Q: How can a binder hold a site that mixes polar side chains, which give up water reluctantly, with nonpolar ones that need a close fit? The target is the flagellar protein FliO/FliZ from Neptunomonas, possibly one domain of it, and the binder is a nanobody.

Target: MTWFVLVVIVMAGLGYWNWQKTQDQLQVLRNSSFNITADLKGEPRLVIDSTQRQLALVSPQGYRIIPMSAIVHSEMEFDRGVQIDKNFRIELQLIMSERSAGPVVYENETLARAALEKLHSALR

Starting binder: EVKLVESGGGLVQPGGSLRLSCAASGSISILSVMGWYRQTPGKQRDLVADILVNGNPGYGDSVKGRFTISRDNTKNTVYLQMNSLKPEDTAVYYCYGWDGQFNPYWGQGTQVTVSS

Modelled complex:
Amino acid sequence: MTWFVLVVIVMAGLGYWNWQKTQDQLQVLRNSSFNITADLKGEPRLVIDSTQRQLALVSPQGYRIIPMSAIVHSEMEFDRGVQIDKNFRIELQLIMSERSAGPVVYENETLARAALEKLHSALR
Amino acid sequence: EVKLVESGGGLVQPGGSLRLSCAASGSISILSVMGWYRQTPGKQRDLVADILVNGNPGYGDSVKGRFTISRDNTKNTVYLQMNSLKPEDTAVYYCYGWDGQFNPYWGQGTQVTVSS
């Protein structure tokens, strides 16, 4: 019993610390020349700067700015399950790269699809 | 470590032309995107033009038809030919490069002034 409670407390503390570091990185990004015009959420956090035509992926470790012109294709991906597909995420195919940027993970298909629609609109 | 060195800025009369150059040094690989942004005092930086490694260009709406971007992959250099210049084109022009992995690289900026 006591060990289980300690594990839960430690895991909750690590989760909060991780969330706080993402918020710190978003603040660093806001203090730079990046102008967040849309927040598509996700993990890592996907934010858009339509003015400079760039986007950023924000995580506890830092942020990565990607010019919109470098994105060849964006698509929603998921893991096939026995009866229900899972792990909905957005993948970004970059020019001259075999590996995509992301994944940007969402809680469900509805959220991922809504984010993908906003992303496609910004990339147009 | 990649360094971007800009040249070609200056003063020009309305209707005139100017050519900016930006050479990237220290890059082991070809930059996936190169281009130009500009900034006037009190405003955010705007994309002027960019060009992909395959030569595909993109332009901001205010410069389409007047500016031409090109790149020479053997020299790792991007050029911006600016024609039919207007006073509203007055700004600091920044060279921009992105190698596909890290955050973008920026040049020091070169002043372009269009004035009588």
């Amino acid at each position: 019993m006591t060990w289980f409670v300690l594990v839960v407390i430690v895991m909750a503390g690590l989760g909060y610390w991780n969330w706080q570091k993402t918020q710190d990185q978003l603040q660093v990004l806001r203090n730079s020349s990046f102008n967040i015009t849309a927040d598509l959420k996700g993990e890592p956090r996907l934010v858009i700067d339509s003015t400079q035509r760039q986007l950023a992926l924000v995580s506890p470790q830092g942020y990565r700015i990607i010019p919109m012109s470098a994105i060849v294709h964006s698509e929603m991906e998921f893991d096939r399950g026995v009866q229900i597909d899972k792990n909905f995420r957005i993948e970004l195919q970059l020019i001259m790269s075999e590996r995509s940027a992301g994944p940007v993970v969402y809680e469900n298909e509805t959220l991922a699809r809504a984010a993908l629609e906003k992303l496609h609109s910004a990339l147009r | 470590e990649v360094k971007l060195v800009e040249s070609g800025g200056g003063l020009v009369q309305p209707g005139g032309s100017l050519r900016l150059s930006c050479a990237a040094s220290g890059s082991i690989s070809i930059l996936s995107v190169m281009g130009w942004y500009r900034q006037t005092p009190g405003k955010q930086r705007d994309l002027v033009a960019d060009i992909l490694v395959n030569g595909n260009p993109g332009y901001g709406d205010s410069v389409k038809g007047r500016f031409t971007i090109s790149r020479d992959n053997t020299k790792n250099t991007v050029y911006l030919q600016m024609n039919s210049l207007k006073p509203e084109d007055t700004a600091v022009y920044y060279c921009y490069g992105w190698d596909g992995q890290f955050n973008p690289y920026w040049g020091q900026g070169t002043q372009v002034t269009v004035s009588s």

A: It has to replace lost hydrogen bonds while matching the surface's shape. All structures and binding outcomes here are computed, not measured. Each variant is compared with the parent sequence, the best binder so far.

Q: Binder L52, in CDR2, rests against target S69 and I95, while binder F102, in CDR3, grazes target I65. How does L52N/F102L change affinity?

A: It probably lowers it sharply, so the parent stays. No reliable bound arrangement emerges. Lost nonpolar surface may be responsible, at either position.

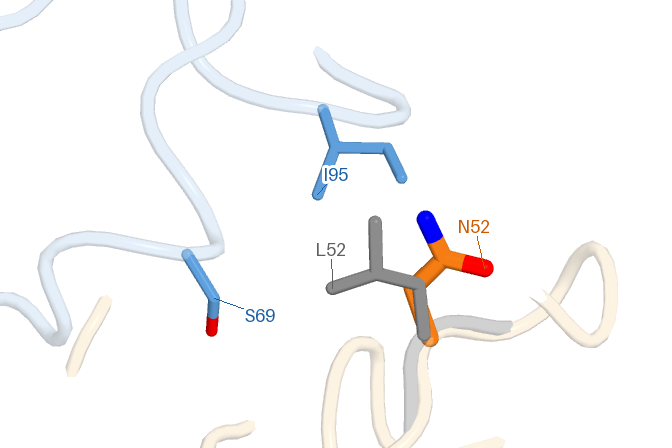
L52N is laid onto the parent pose near target S69 and I95, with the old side chain gray, the new one orange and target residues blue. Here and below, any dashes link polar atoms that lie close in one sampled model; the text follows the consensus of the predictions, so the two can differ.

Q: Binder S32, in CDR1, brushes target I95 and M96. Binder N103, in CDR3, hydrogen-bonds to the target backbone at Y63 and I65. If I introduce S32N/N103Q, does binding go down?

A: No, predicted binding holds steady, and the parent is kept. Binder N32 bonds to target I95's backbone. Binder Q103 keeps the bond to target Y63, while binder F102 takes over backbone bonding to target I65. These polar contacts may only repay the cost of displacing water.

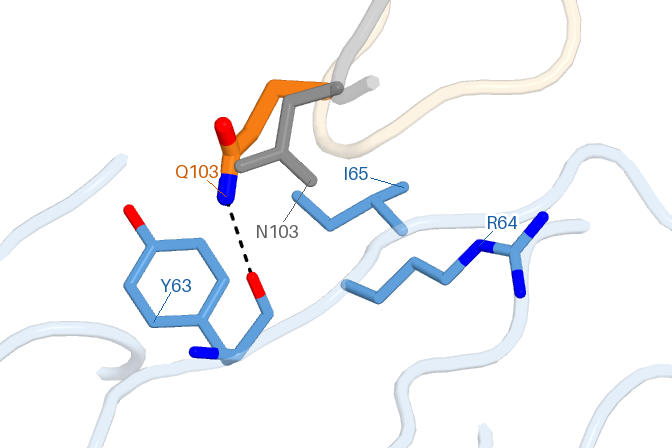
N103Q is shown with target Y63, R64 and I65.

Q: Binder L52 contacts target S69 and I95, and the backbone of binder Q101, in CDR3, bonds to target R64. Predict the effect of L52A/Q101R on complex formation.

A: It is predicted to be about unaffected, so neither mutation is kept. Both new residues only skim those partners, while binder I30 and V33 pick up target M96 and S69, respectively. Neighbours may compensate for the smaller alanine.

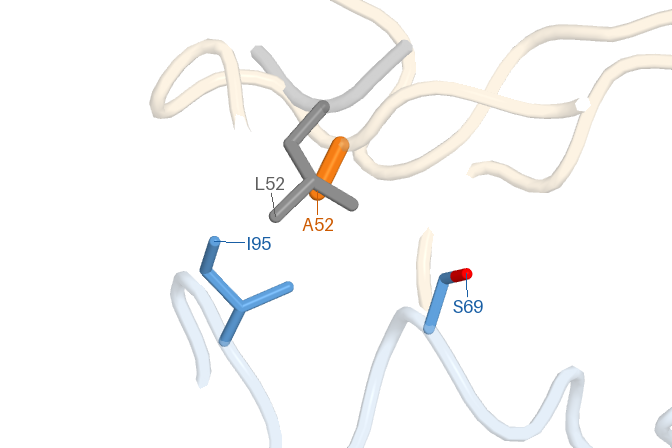
L52A is shown with target S69 and I95.

Q: Would S32T/L52F strengthen the grip? The binder's serine lightly touches target I95 and M96, and its leucine lies against target S69 and I95.

A: No, the predicted grip weakens greatly, and the parent stands. There is no dependable pose to inspect. Phenylalanine may be too bulky here, though threonine could contribute.

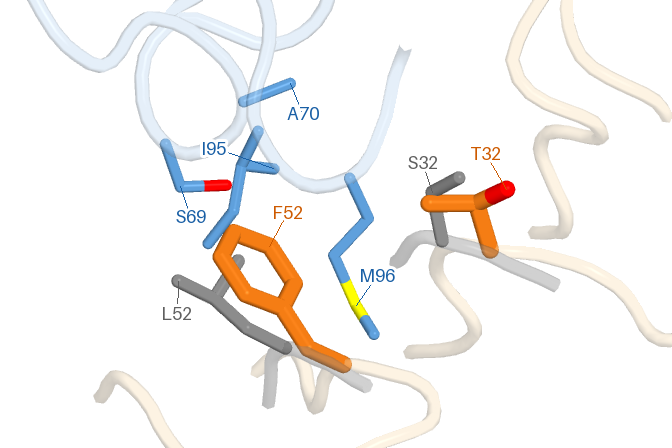
S32T/L52F is shown with target S69, A70, I95 and M96.

Q: Binder V33, in CDR1, contacts target P67 and A70, and binder Y96, in CDR3, meets the same proline. Does binding get worse or better with V33I/Y96K?

A: Better, most likely, and this becomes the parent sequence. Binder I33 additionally reaches target I95, while binder K96 just grazes target Q54. The binder's framework L47 gains a backbone hydrogen bond with target T51. Either added nonpolar contact or removal of the tyrosine ring could help the binder settle.

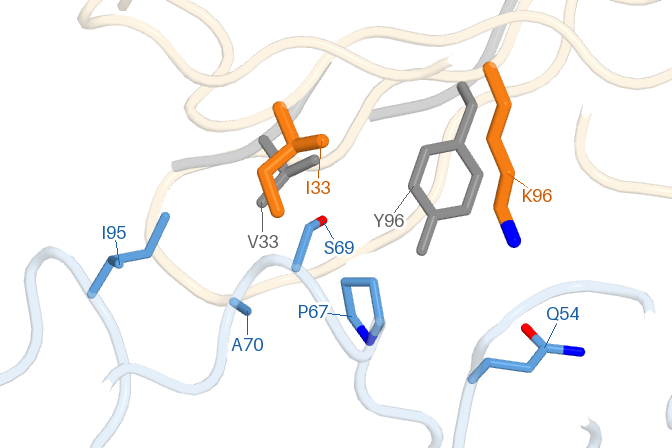
V33I/Y96K is shown with target Q54, P67, A70 and I95.

Q: Binder I33 now covers target P67, A70 and I95, and binder D50, in CDR2, hydrogen-bonds to target S69. Does I33V/D50Q retain less affinity than the parent sequence?

A: Yes, it is predicted to retain far less, and is dropped. No convincing complex forms in the prediction. Aspartate's short, charged side chain may suit the serine hydroxyl better than glutamine does, but its role is not isolated.

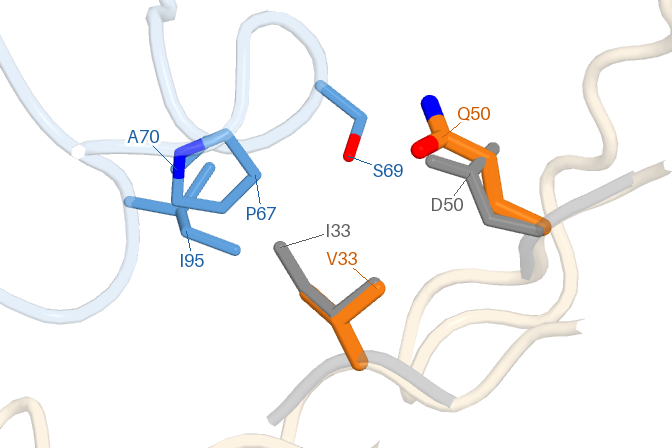
I33V/D50Q is laid onto the parent pose near target P67, S69, A70 and I95.

Q: In this parent, binder F102 sits against target P67, A70 and L94, while binder L52 still meets target S69 and I95. How does L52W/F102L change affinity?

A: It probably lowers it greatly, leaving the parent in place. With no trustworthy pose, the cause is uncertain: tryptophan may crowd its site, and leucine may cover the nonpolar patch less well than phenylalanine.

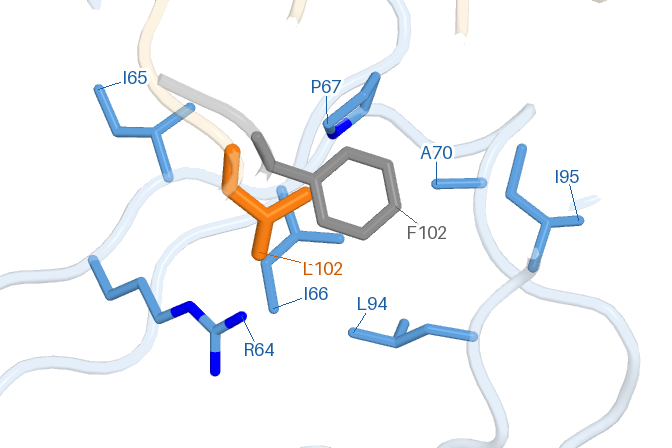
F102L is laid onto the parent pose near target P67, A70 and L94.

Q: Binder G100, in CDR3, skims target M96, and binder L52 leans on target S69 and I95. If I introduce L52Q/G100Y, does binding go down?

A: No, it is expected to hold steady, and the parent remains. Binder Q52 bonds to the backbone of target S69 and still contacts target I95, while binder Y100 lies against target M96. Glutamine's methylene groups may partly stand in for leucine.

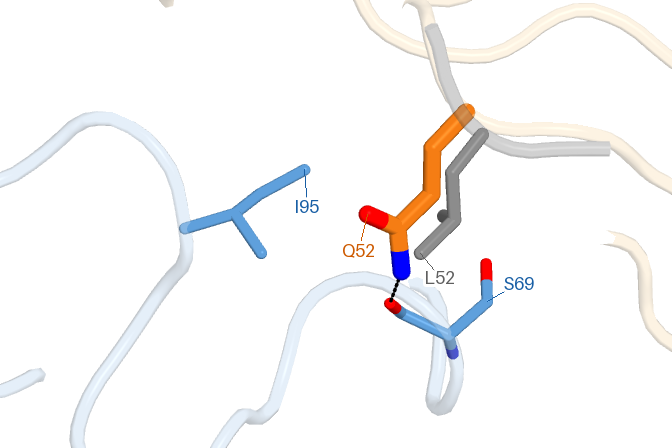
L52Q is shown with target S69 and I95.

Q: Binder Y59, in CDR2, has no lasting target contact, unlike binder L52 on target S69 and I95. What does L52V/Y59W do to complex formation?

A: Formation is predicted to be favoured, and both mutations carry forward. Binder V52 keeps leucine's partners, and binder W59 brushes target R53. Compact valine may give up less freedom on binding, but the contacts do not clearly explain the gain.

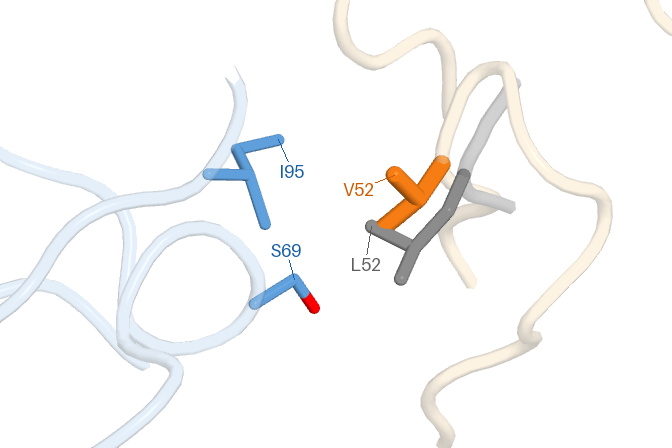
L52V is shown with target S69 and I95.

Q: Binder I33 touches target P67, S69, A70 and I95, and binder W98, in CDR3, covers target I65 and P67. Would I33M/W98S strengthen the grip?

A: No, the modelled grip is far weaker, so both are discarded. The binder cannot be placed reliably. Serine plausibly leaves a gap where the broad indole ring lies, and flexible methionine may also fit poorly.

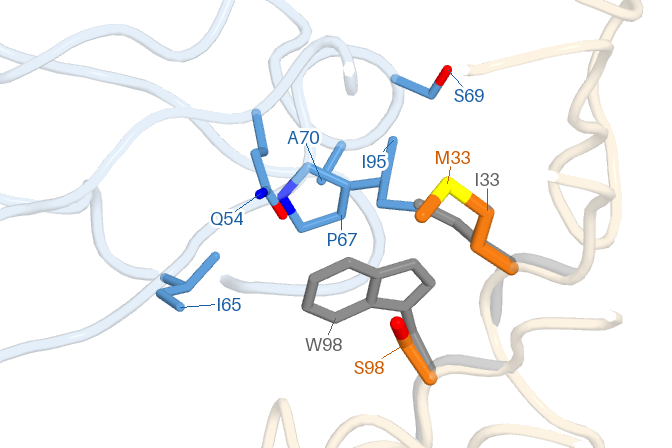
I33M/W98S is laid onto the parent pose near target I65, P67, A70 and I95.

Q: Binder D50 bonds to target S69, and binder V52 contacts target S69 and I95. Is binding worse or better with D50Q/V52N?

A: Much worse, most likely, so the parent stays. Both new amides hydrogen-bond to target S69, yet binder I33 loses target I95, and the binder's framework Y37 and Q44 lose contacts with target Q52 and N35, respectively. Satisfying the amides may shift the binder at the expense of the wider interface.

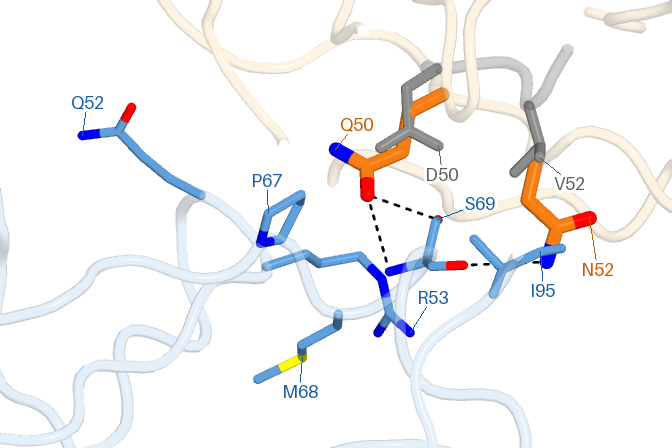
D50Q/V52N is shown with target P67, M68, S69 and I95.

Q: Binder S32 grazes target I95 and M96, beside binder I33 on target P67, S69, A70 and I95. Does S32G/I33V retain less affinity than the parent?

A: Yes, computed affinity falls, and the variant is set aside. Binder V33 reaches only target P67 and A70, and binder F102 loses target I95. Glycine keeps serine's faint contacts but may loosen CDR1, so valine need not be the cause.

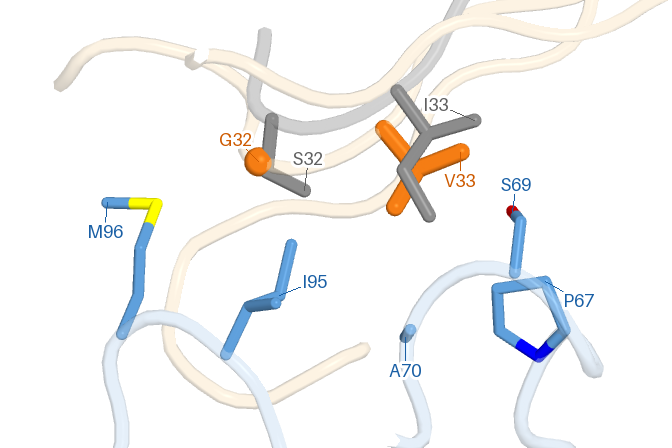
S32G/I33V is shown with target P67, S69, A70, I95 and M96.

Q: In CDR2, binder V53 brushes target M96 and binder G58 brushes target S69. How does V53L/G58Y change affinity?

A: It probably leaves it about unchanged, and neither is adopted. Binder L53 settles against target M96, and binder Y58 lies against and hydrogen-bonds to target R53. The added contacts do not explain the flat result.

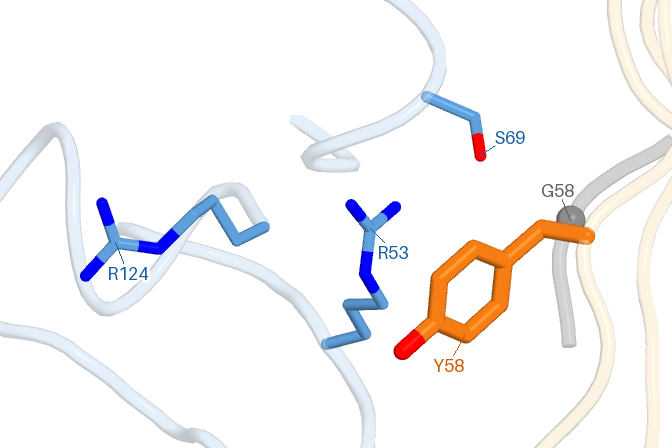
G58Y is shown with target R53, S69 and R124.

Q: Binder I33 and V52 both meet target S69 and I95, with the isoleucine also on target P67 and A70. If I introduce I33L/V52L, does binding go down?

A: Yes, it is predicted to drop, so the parent is retained. Binder L33 loses target A70 and I95, binder L52 loses target S69, and binder F102 slips off target I95. Side chains that branch next to the backbone may fit this surface better.

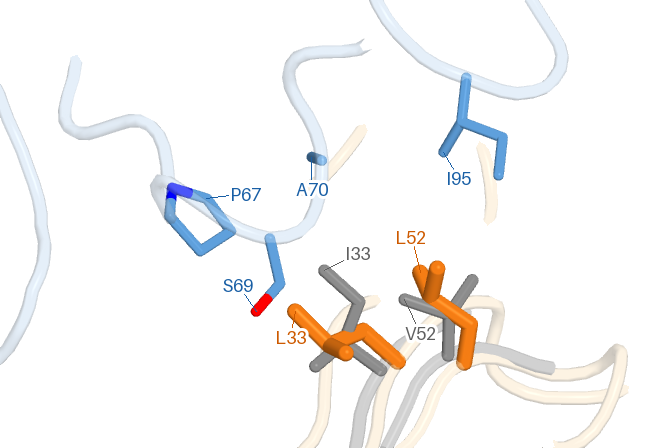
I33L/V52L is shown with target P67, S69, A70 and I95.

Q: Binder S32 and V53 both skim target M96, and the serine also skims target I95. Predict the effect of S32D/V53G on complex formation.

A: It is predicted to be disfavoured, and the parent stands. Neither new residue keeps a steady contact, and binder D46 and F102 lose target T51 and I95, respectively. A charge beside nonpolar residues, or a floppier CDR2, could account for it.

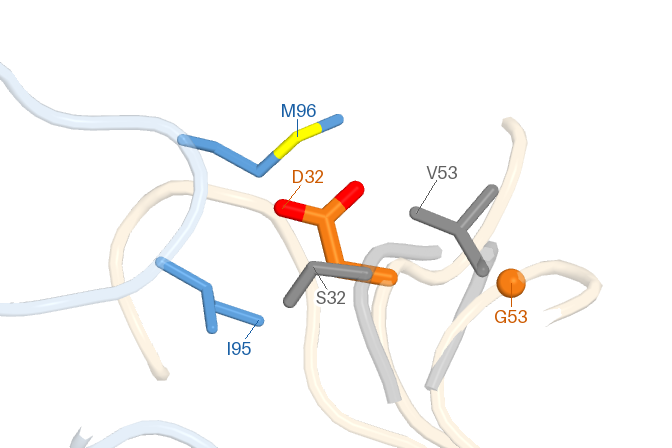
S32D/V53G is shown with target I95 and M96.

Q: Binder I33 contacts target P67, S69, A70 and I95, while binder K96 hardly reaches target Q54. Would I33V/K96N strengthen the grip?

A: Yes, predicted binding strengthens, making this the parent sequence. Binder V33 keeps only target P67 and A70, and binder N96 has no steady partner. In the framework, however, binder Y37 gains a hydrogen bond to target Q54, and binder R45 bonds to target S33 and Q52. Removing lysine may make room for this network, though the mutations are not separated.

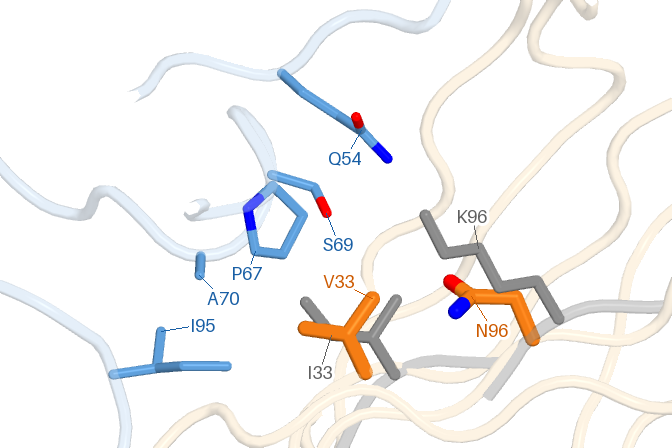
I33V/K96N is shown with target Q54, P67, S69, A70 and I95.

Q: Binder D50 bonds to target S69, and binder F102 nestles against target A70, L94 and I95. Does binding get worse or better with D50T/F102W?

A: Far worse, most likely, so the parent is kept. Binder T50 loses the hydrogen bond, while binder W102 keeps phenylalanine's partners and adds target P67. Binder Y37 trades its bond with target Q54 for one with target Q52's backbone. Losing aspartate is a plausible cause, though the larger ring may also displace the binder.

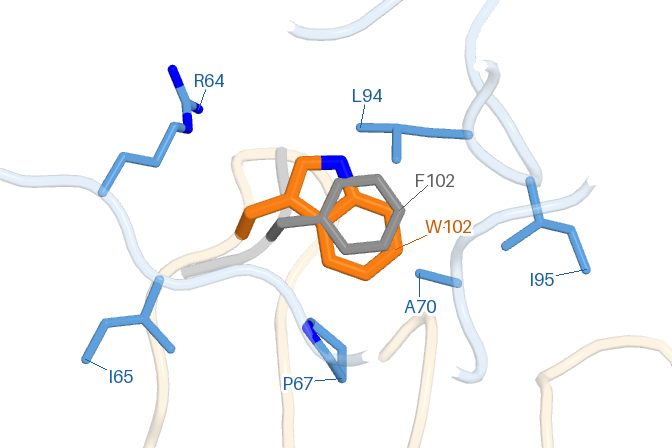
F102W is shown with target P67, A70, L94 and I95.

Q: With binder D50 bonded to target S69 and binder W98 against target I65 and P67, does D50P/W98Y retain less affinity than the parent?

A: Yes, it is expected to retain much less, and is not kept. No credible pose is available. Proline cannot replace aspartate's hydrogen bond and may distort the backbone, while tyrosine offers less surface than tryptophan.

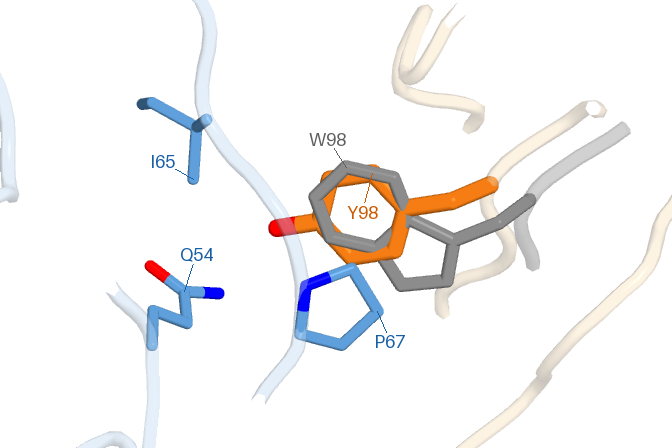
W98Y is laid onto the parent pose near target Q54, I65 and P67.

Q: Which design is best overall?

A: The one carrying L52V/Y59W/Y96N relative to the start, with binder position 33 back at valine. It is predicted to bind far better than the starting design, through a confidently modelled interface.

Final binder: EVKLVESGGGLVQPGGSLRLSCAASGSISILSVMGWYRQTPGKQRDLVADIVVNGNPGWGDSVKGRFTISRDNTKNTVYLQMNSLKPEDTAVYYCNGWDGQFNPYWGQGTQVTVSS

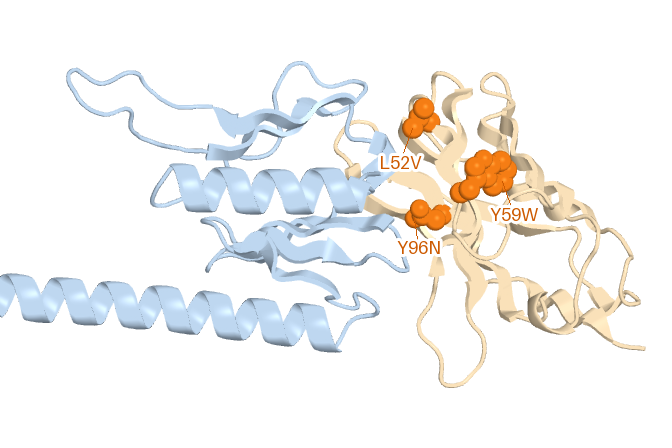
The whole final complex shows the target in pale blue and the binder in pale orange, with side chains that differ from the start as orange spheres.

Q: What does this target want from a binder?

A: The predictions favor close nonpolar cover of target I65, P67, A70, L94 and I95. The binder supplies aromatic W98 and F102, valine or isoleucine at 33, and compact valine at 52, with its V53 against target M96. They also favor binder D50 bonding to target S69, and the binder's framework Y37, R45 and L47 bonding around target S33, T51, Q52 and Q54, alongside a small, neutral asparagine at binder position 96.

In the binder, they argue against replacing D50, W98 or F102, or putting an aromatic ring or asparagine at 52. Because the mutations come in pairs, each preference is an inference, and extra contacts alone do not ensure better predicted binding.